The site on this YpoC-like domain-containing protein from Bacillales posed a problem of mixed chemistry. Its helices presented aliphatic and aromatic side chains among charged ones, next to a polar, acidic loop, so a binder had to cover nonpolar surface without leaving buried polar groups unpaired.

Target sequence: MSERHFPLDTVFNQWYSEKDGIAKFFRDRNTQAARAPMKKHIANFFAVLFEINNLQLNNSDEVIEQVDKLKIKPINSKERLSFLIESPTHYHSFIQLSEMFEELEKQYRKLLAIEQNKTRITDQ

The starting binder was a 113-residue nanobody: QVQLQESGGGLVQPGGSLRLSCAASGTDLEYTFMGWYRQAPGKERELVASIASGAYSAYAESVEGRFTISRDNVKNTLYLQMNSLKPEDTAMYYCRDLLSSSWGQGTQVTVSS

The two are predicted to dock like this:
């Protein structure tokens, strides 16, 4: 088992366990309370995104400018992530982050299934 | 305004160890996505290690198993522990907030036999 694959589940699980609490902050119009958990999960999303893509972004360009080069990512990731960074306490950012986590997890699970089939075939 | 100050570089023999520090102000490292980059002479900067909230960290293949990125949220300081150093690790090392344009000034690491 590769450590790169299993630690990523923790990030997804943390998001899913905490997202309803963040949604409540927005419903209550308490955007101050939403700031810390939104920034936390935005940072964690970037970390998972780069880990899934094997950290091959190795130049001095801003990280956001390298998102379009990633093979495994949500649709329109650069624009959506740029908005998250700029406006982490906007309700639209919460909606986008929620959708991006679901989209990325779906692609990640698909990648894991493909890798498991390759491992099973080659280990024979 | 985010300010980052690296320290801890120096001259070390192959196989040796160094610990780099990055003191931050103007941002709370606990909720950021931080990285260490290095730039060898004549080469582009490359990301060698990154860390996000909850201590989720990742490493470039060339340093995996030898370098450890960590963070002290009380001191608001990022660290890079570098063990089993090799001549090819010689570079200027920079810390960076990966989600912004903020860079430190760099600290030189030289590994020489």
């Amino acid at each position: 088992m590769s450590e790169r694959h299993f630690p990523l589940d923790t990030v997804f699980n943390q998001w899913y366990s905490e997202k309803d609490g963040i949604a409540k902050f927005f419903r209550d119009r308490n955007t101050q309370a939403a700031r810390a958990p939104m920034k936390k999960h935005i940072a964690n999303f970037f970390a998972v995104l780069f880990e899934i893509n094997n950290l091959q972004l190795n130049n001095s360009d801003e990280v956001i400018e390298q998102v379009d080069k990633l093979k495994i990512k949500p649709i329109n990731s650069k624009e959506r992530l740029s908005f998250l960074i700029e406006s982490p306490t906007h309700y639209h950012s919460f909606i986008q982050l929620s959708e991006m986590f679901e989209e990325l997890e779906k692609q990640y699970r698909k990648l894991l299934a493909i890798e498991q089939n390759k491992t099973r075939i080659t280990d024979q | 305004q985010v300010q980052l100050q690296e320290s801890g570089g120096g001259l070390v023999q192959p196989g040796g160890s160094l610990r780099l520090s990055c003191a931050a102000s103007g941002t709370d490292l606990e909720y950021t996505f931080m990285g260490w980059y290095r730039q060898a002479p004549g080469k582009e900067r490359e990301l060698v290690a990154s860390i996000a909230s909850g201590a989720y960290s990742a490493y470039a293949e060339s340093v995996e198993g030898r370098f450890t990125i960590s963070r002290d949220n009380v001191k608001n300081t990022l660290y890079l522990q570098m063990n089993s150093l090799k001549p090819e690790d010689t570079a200027m090392y920079y810390c960076r907030d990966l989600l912004s344009s903020s860079w430190g000034q760099g600290t030189q690491v030289t590994v020489s036999s």

All structures and effects described here were computed, and none was tested experimentally. Numbering is sequential along each chain and follows no antibody scheme, and residues are the binder's unless assigned to the target. Each variant was compared with the parent sequence, the best design at that point.

Relative to the parent sequence, Tyr31Arg in CDR1 with Ala52Val in CDR2 sharply lowered predicted affinity. Tyr31 had rested against target Ala36, Lys39 and Lys40, whereas arginine kept only the alanine contact. Val52 pressed against target Ala43 and Ala47, and Ser53 lost its backbone hydrogen bond to target Asn44. Added bulk may have displaced CDR2, although neither replacement was isolated.

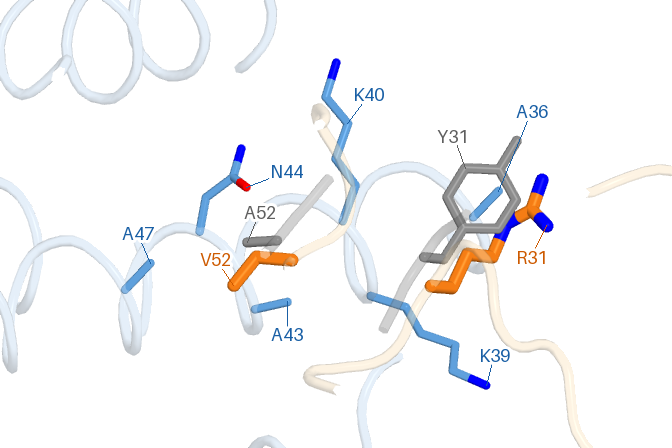
Tyr31Arg and Ala52Val near target Ala36, Lys40 and Asn44, with old side chains gray, new ones orange and target residues blue. Only one of the repeated predictions is pictured each time, with dashes for its possible hydrogen bonds; a bond that most other predictions lack is treated as absent in the text.

With Leu99Ser in CDR3, modelled binding was weaker. Leucine had contacted target Phe46 and Ile85, while serine only grazed the latter. A new backbone hydrogen bond between Arg45 and target Asn59 apparently did not repay the lost nonpolar contact.

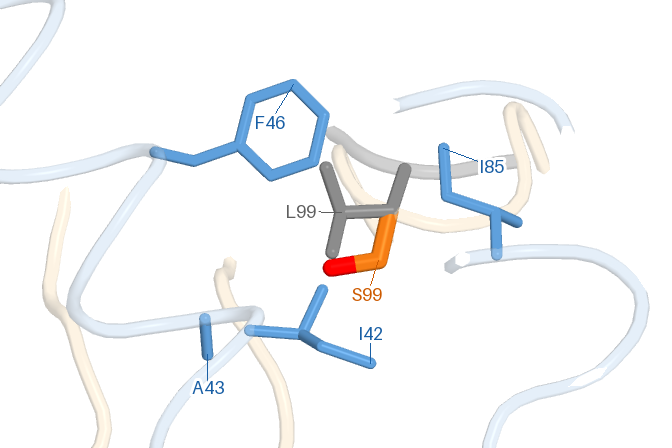
Leu99Ser beside target Phe46 and Ile85.

Pairing Phe33Gln in CDR1 with Leu99Lys sent predicted affinity far down. Phe33 had covered target Ala43, Phe46, Ala47 and Phe50, adjoining the patch beneath Leu99. The variant could not be placed reliably, plausibly because two polar side chains suited this hydrophobic surface poorly.

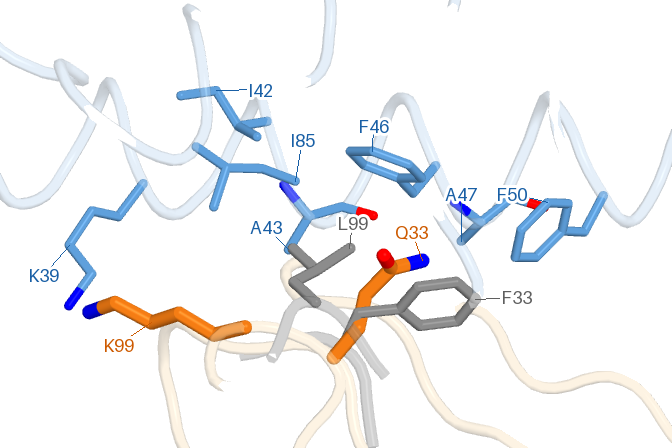
Phe33Gln and Leu99Lys, overlaid on the parent pose, near target Phe46, Phe50 and Ile85.

Phe33Asp with the CDR2 replacements Tyr56Ile and Ala58Tyr was computed to be strongly unfavorable. Previously, Tyr56 had met target Val11 and Asn44, and Ala58 had brushed target Glu51. No dependable pose emerged. A carboxylate facing the hydrophobic patch was a likely liability, but its share could not be separated.

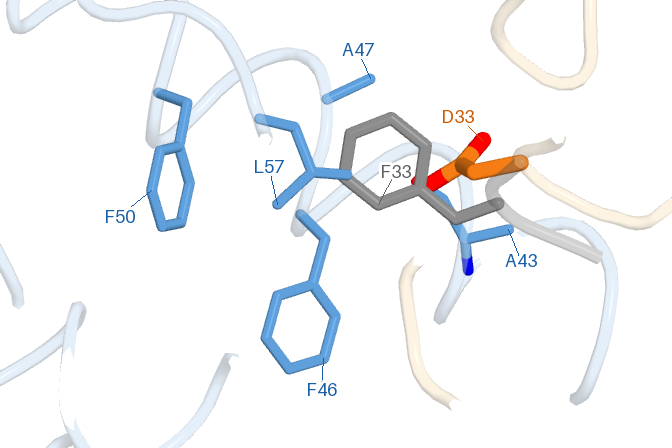
Phe33Asp facing target Ala43, Phe46, Ala47 and Phe50.

Phe33Arg alone greatly weakened predicted binding. Exchanging the ring that covered target Phe46 and its neighbors for a charged group was enough to leave the pose undefined, probably reflecting the cost of burying an unpaired charge.

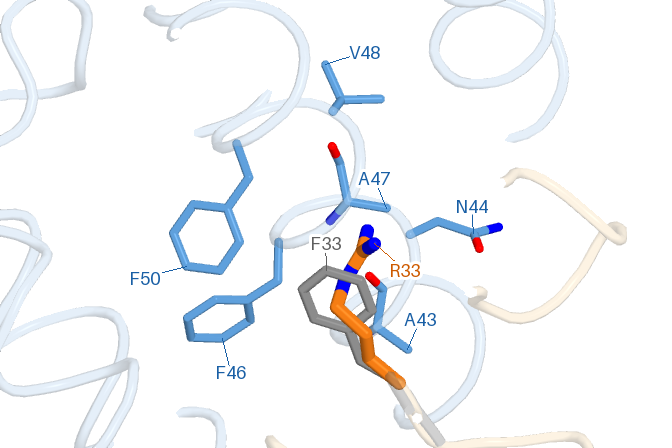
Phe33Arg, overlaid on the parent pose, near target Phe46, Ala47 and Phe50.

Swapped into the parent sequence, Ala52Leu and Tyr59Lys in CDR2 with Ser101Ala in CDR3 severely impaired modelled binding. Ala52 had sat just within reach of target Ala43, Asn44 and Ala47, Tyr59 had lacked a stable partner, and Ser101 had grazed target Glu62. Leucine may have crowded the helix, but there was no reliable pose to confirm this.

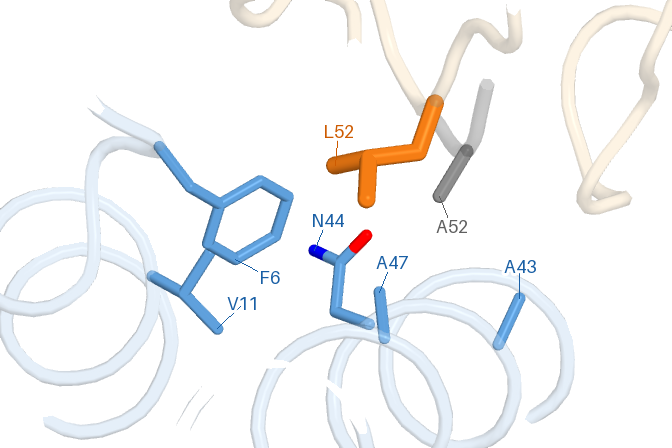
Ala52Leu beside target Ala43, Asn44 and Ala47.

Against the same baseline, Ser50Lys and Ser53Glu in CDR2 lowered predicted affinity markedly. Lys50 formed a salt bridge with target Glu51 where serine had made no lasting contact. Glu53 stayed against target Lys40 but lost the backbone hydrogen bond to target Asn44. The binder shifted and traded several CDR3 and framework contacts, suggesting that the new charges came at the expense of overall fit.

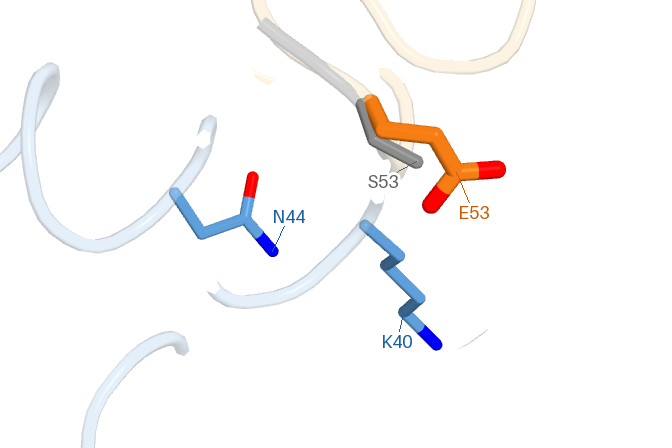
Ser53Glu beside target Lys40 and Asn44.

With Tyr31Gly in place, expected binding was about the same. Glycine only skimmed the helix on which tyrosine had rested, and framework Trp103 lost contact with target Ser60. The aromatic ring therefore seemed to contribute little net benefit.

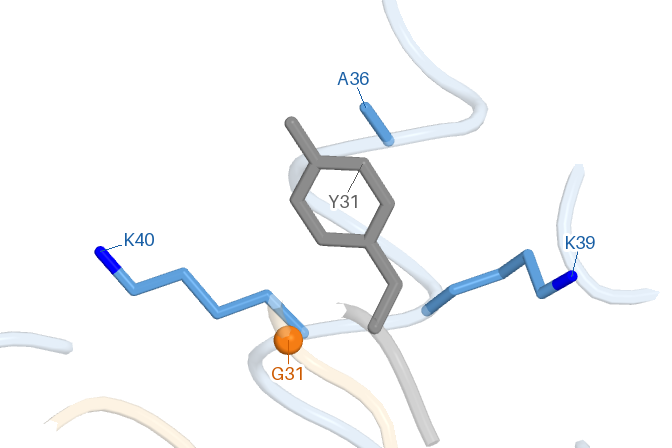
Tyr31Gly opposite target Ala36, Lys39 and Lys40.

Predicted affinity stayed flat with Tyr56His. Histidine retained target Val11, exchanged target Asn44 for Leu8 and hydrogen-bonded to target Glu51, while Leu99 left target Ile85. These gains and losses may have cancelled.

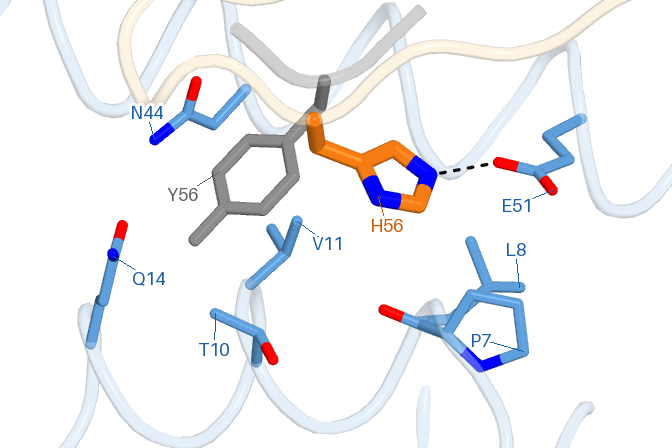
Tyr56His among target Leu8, Val11, Asn44 and Glu51.

The combination of Tyr31Ile, Phe33Leu and Ser101Asn was computed to be neutral. Ile31 preserved the tyrosine's contacts, Leu33 touched the hydrophobic patch only lightly, and Asn101 settled against target Glu62. Framework Tyr37 gained a hydrogen bond to the backbone of target Leu57. A smaller nonpolar residue thus appeared tolerable at position 33, at least in this company.

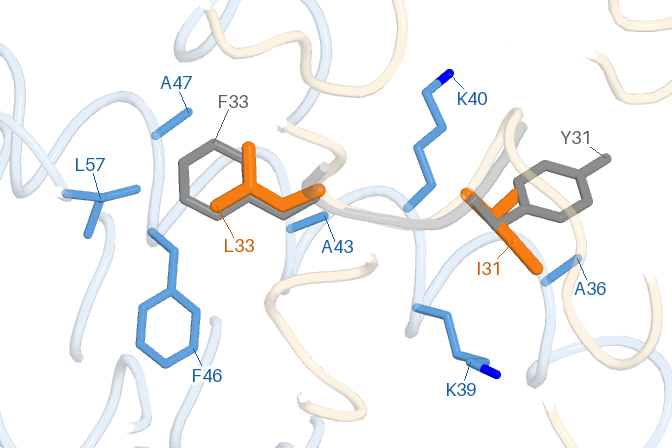
Tyr31Ile and Phe33Leu near target Lys39, Ala43, Phe46 and Leu57.

Leu98Ile in CDR3 strengthened predicted binding and entered the parent sequence. Leucine had contacted only target Val63, whereas isoleucine also reached target Leu57. Tyr37 likewise closed onto that leucine, although Leu99 lost target Ile85. Branching nearer the backbone may have better fitted the nonpolar side of this target loop.

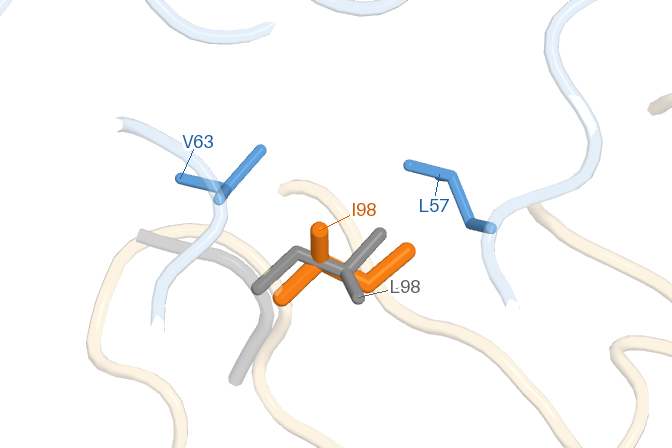
Leu98Ile beside target Leu57 and Val63.

Introduced into the new parent sequence, Tyr31Val did not appreciably alter modelled binding and was not retained. Valine maintained the contacts with target Ala36, Lys39 and Lys40, presumably because a small aliphatic group sufficed to meet the alanine and the lysine stems.

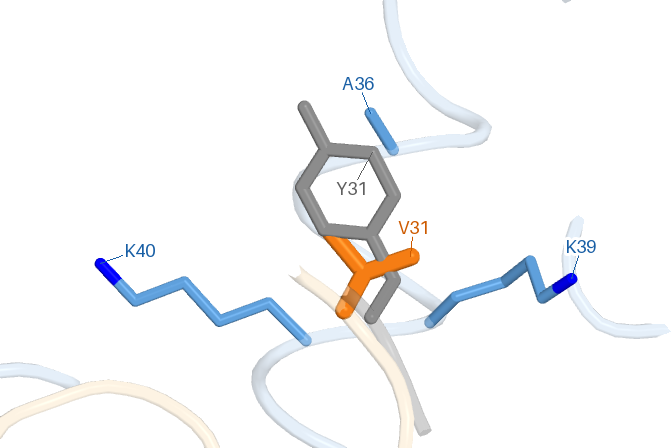
Tyr31Val opposite target Ala36, Lys39 and Lys40.

Leu99Ile kept predicted affinity at baseline. Isoleucine added target Ala43 and Ile85 to the existing contact with target Phe46. Since these additions brought no evident benefit, aliphatic character seemed to matter more here than branching.

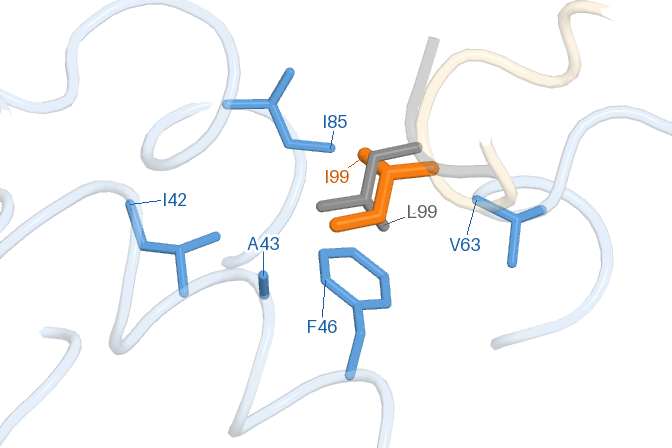
Leu99Ile near target Ala43, Phe46 and Ile85.

With Ala52Thr, Ser53Val and the CDR3 replacement Arg96Phe, computed binding was much weaker. Thr52 reached target Phe6 and hydrogen-bonded to target Asn44, but position 53 lost its backbone bond to that asparagine. Phe96 lay against target Leu57 and Val63, giving up arginine's hydrogen bond to the backbone of target Asp61. The lost polar interactions may have outweighed the added packing.

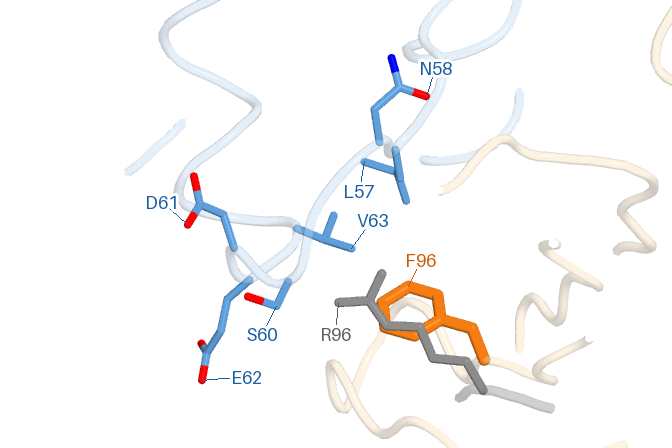
Arg96Phe near target Leu57, Asp61 and Val63.

Predicted affinity fell steeply with Tyr31Gln, Ser53Leu and Arg96Gln. Gln31 made only glancing contact with the helix, while Leu53 preserved the serine's interactions. Gln96 no longer engaged the acidic target loop. This again suggested a role for Arg96 without isolating it.

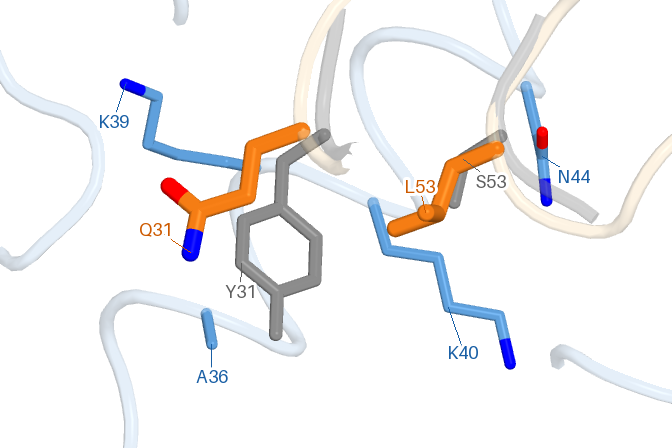
Tyr31Gln and Ser53Leu near target Ala36, Lys39, Lys40 and Asn44.

Tyr31Val, Thr32Ala and Ser53Gly were together computed to be favorable, and all were carried forward. Val31 kept the tyrosine's partners, and Ala32, like threonine, merely brushed target Ala43. Gly53 gave up target Lys40 but retained the backbone bond to target Asn44. Elsewhere, target Arg4 gained contact with Tyr59 and a salt bridge with Glu64. Tyr31Val alone had been neutral, so smaller residues at positions 32 and 53 may have helped the binder settle.

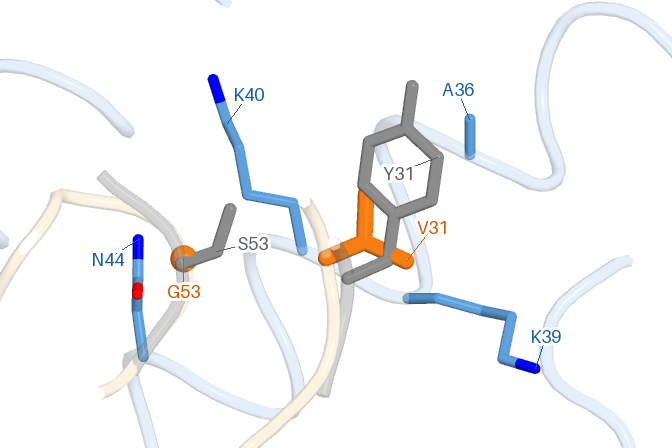
Tyr31Val and Ser53Gly near target Ala36, Lys39, Lys40 and Asn44.

Gly54Glu and Ser57Phe in CDR2, combined with Leu99Phe, greatly weakened predicted binding. The CDR2 positions lost faint contacts with target Gln14, His5 and Phe6. Phe99 kept target Phe46 and exchanged target Ala43 for Val63 and Ile85. The pose shifted, separating Phe33 and Tyr37 from target Leu57, perhaps because the larger side chains did not fit the earlier arrangement.

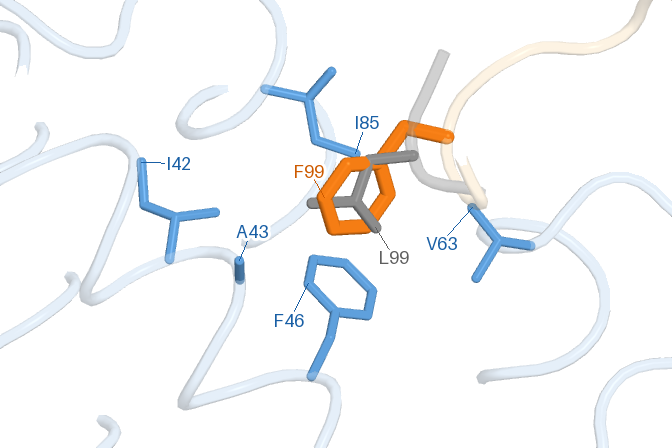
Leu99Phe among target Phe46, Val63 and Ile85.

Placed in the parent sequence, Ser57Gly left modelled binding essentially unchanged. The serine's marginal contacts with target His5 and Phe6 disappeared, suggesting that they had mattered little.

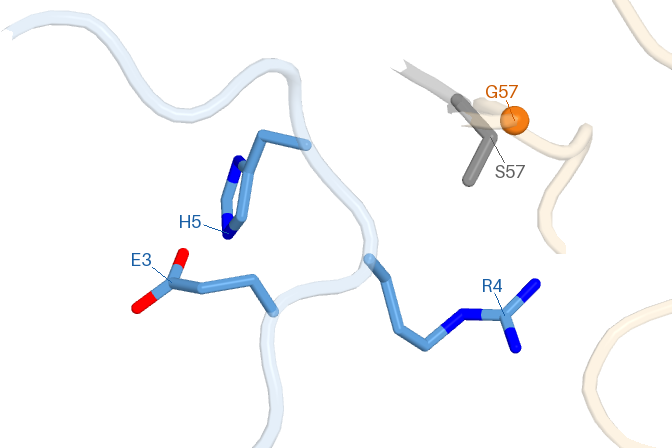
Ser57Gly near target Glu3, Arg4 and His5.

Compared with the parent sequence, Leu29Ile in CDR1 and Ala55Val in CDR2 raised predicted affinity, and both were kept. Val55 reached target Thr10, which alanine had not, while position 29 remained without a stable target partner. Ile98 lost its contacts with target Leu57 and Val63, so the contacts explained the gain only partly.

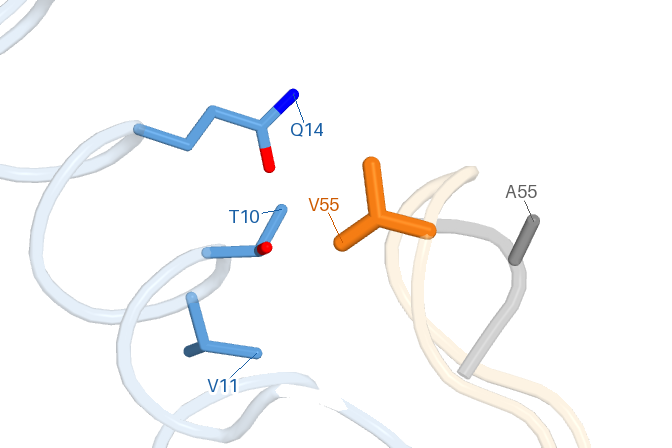
Ala55Val beside target Thr10, Val11 and Gln14.

This variant was the best overall and was predicted to bind far better than the starting design. It carried Leu29Ile, Tyr31Val, Thr32Ala, Ser53Gly, Ala55Val and Leu98Ile, and its interface was modelled with confidence.

Final sequence: QVQLQESGGGLVQPGGSLRLSCAASGTDIEVAFMGWYRQAPGKERELVASIAGGVYSAYAESVEGRFTISRDNVKNTLYLQMNSLKPEDTAMYYCRDILSSSWGQGTQVTVSS

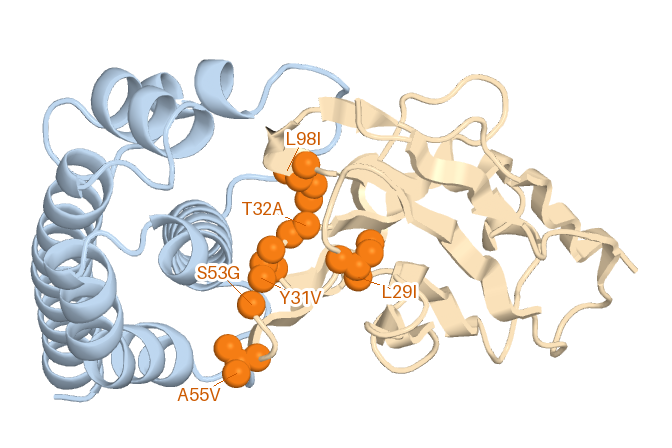
The final complex, with the target pale blue, the binder pale orange and side chains that differ from the start as orange spheres.

Overall, the predictions favored a nonpolar center, with Phe33 over target Ala43, Phe46, Ala47 and Leu57, and leucine or isoleucine at position 99 against target Phe46. Hydrogen bonds surrounded it, linking Arg96 to the backbone of target Asn59 and Asp61, Tyr37 to the backbone of target Leu57, the Gly53 backbone to target Asn44, and Tyr56 to target Glu51. Isoleucine was preferred to leucine at position 98. Small residues at positions 32, 52 and 53, and Val55 with Ile29, were supported only by combined replacements. Position 31 accepted glycine, valine, isoleucine or tyrosine, and position 56 accepted histidine.

The predictions argued most directly against charge at position 33 and a small polar residue at position 99. With less certainty, they also disfavored enlarging Ala52, replacing Arg96, and adding bulky or charged groups that gained a local contact while moving the binder out of its pose.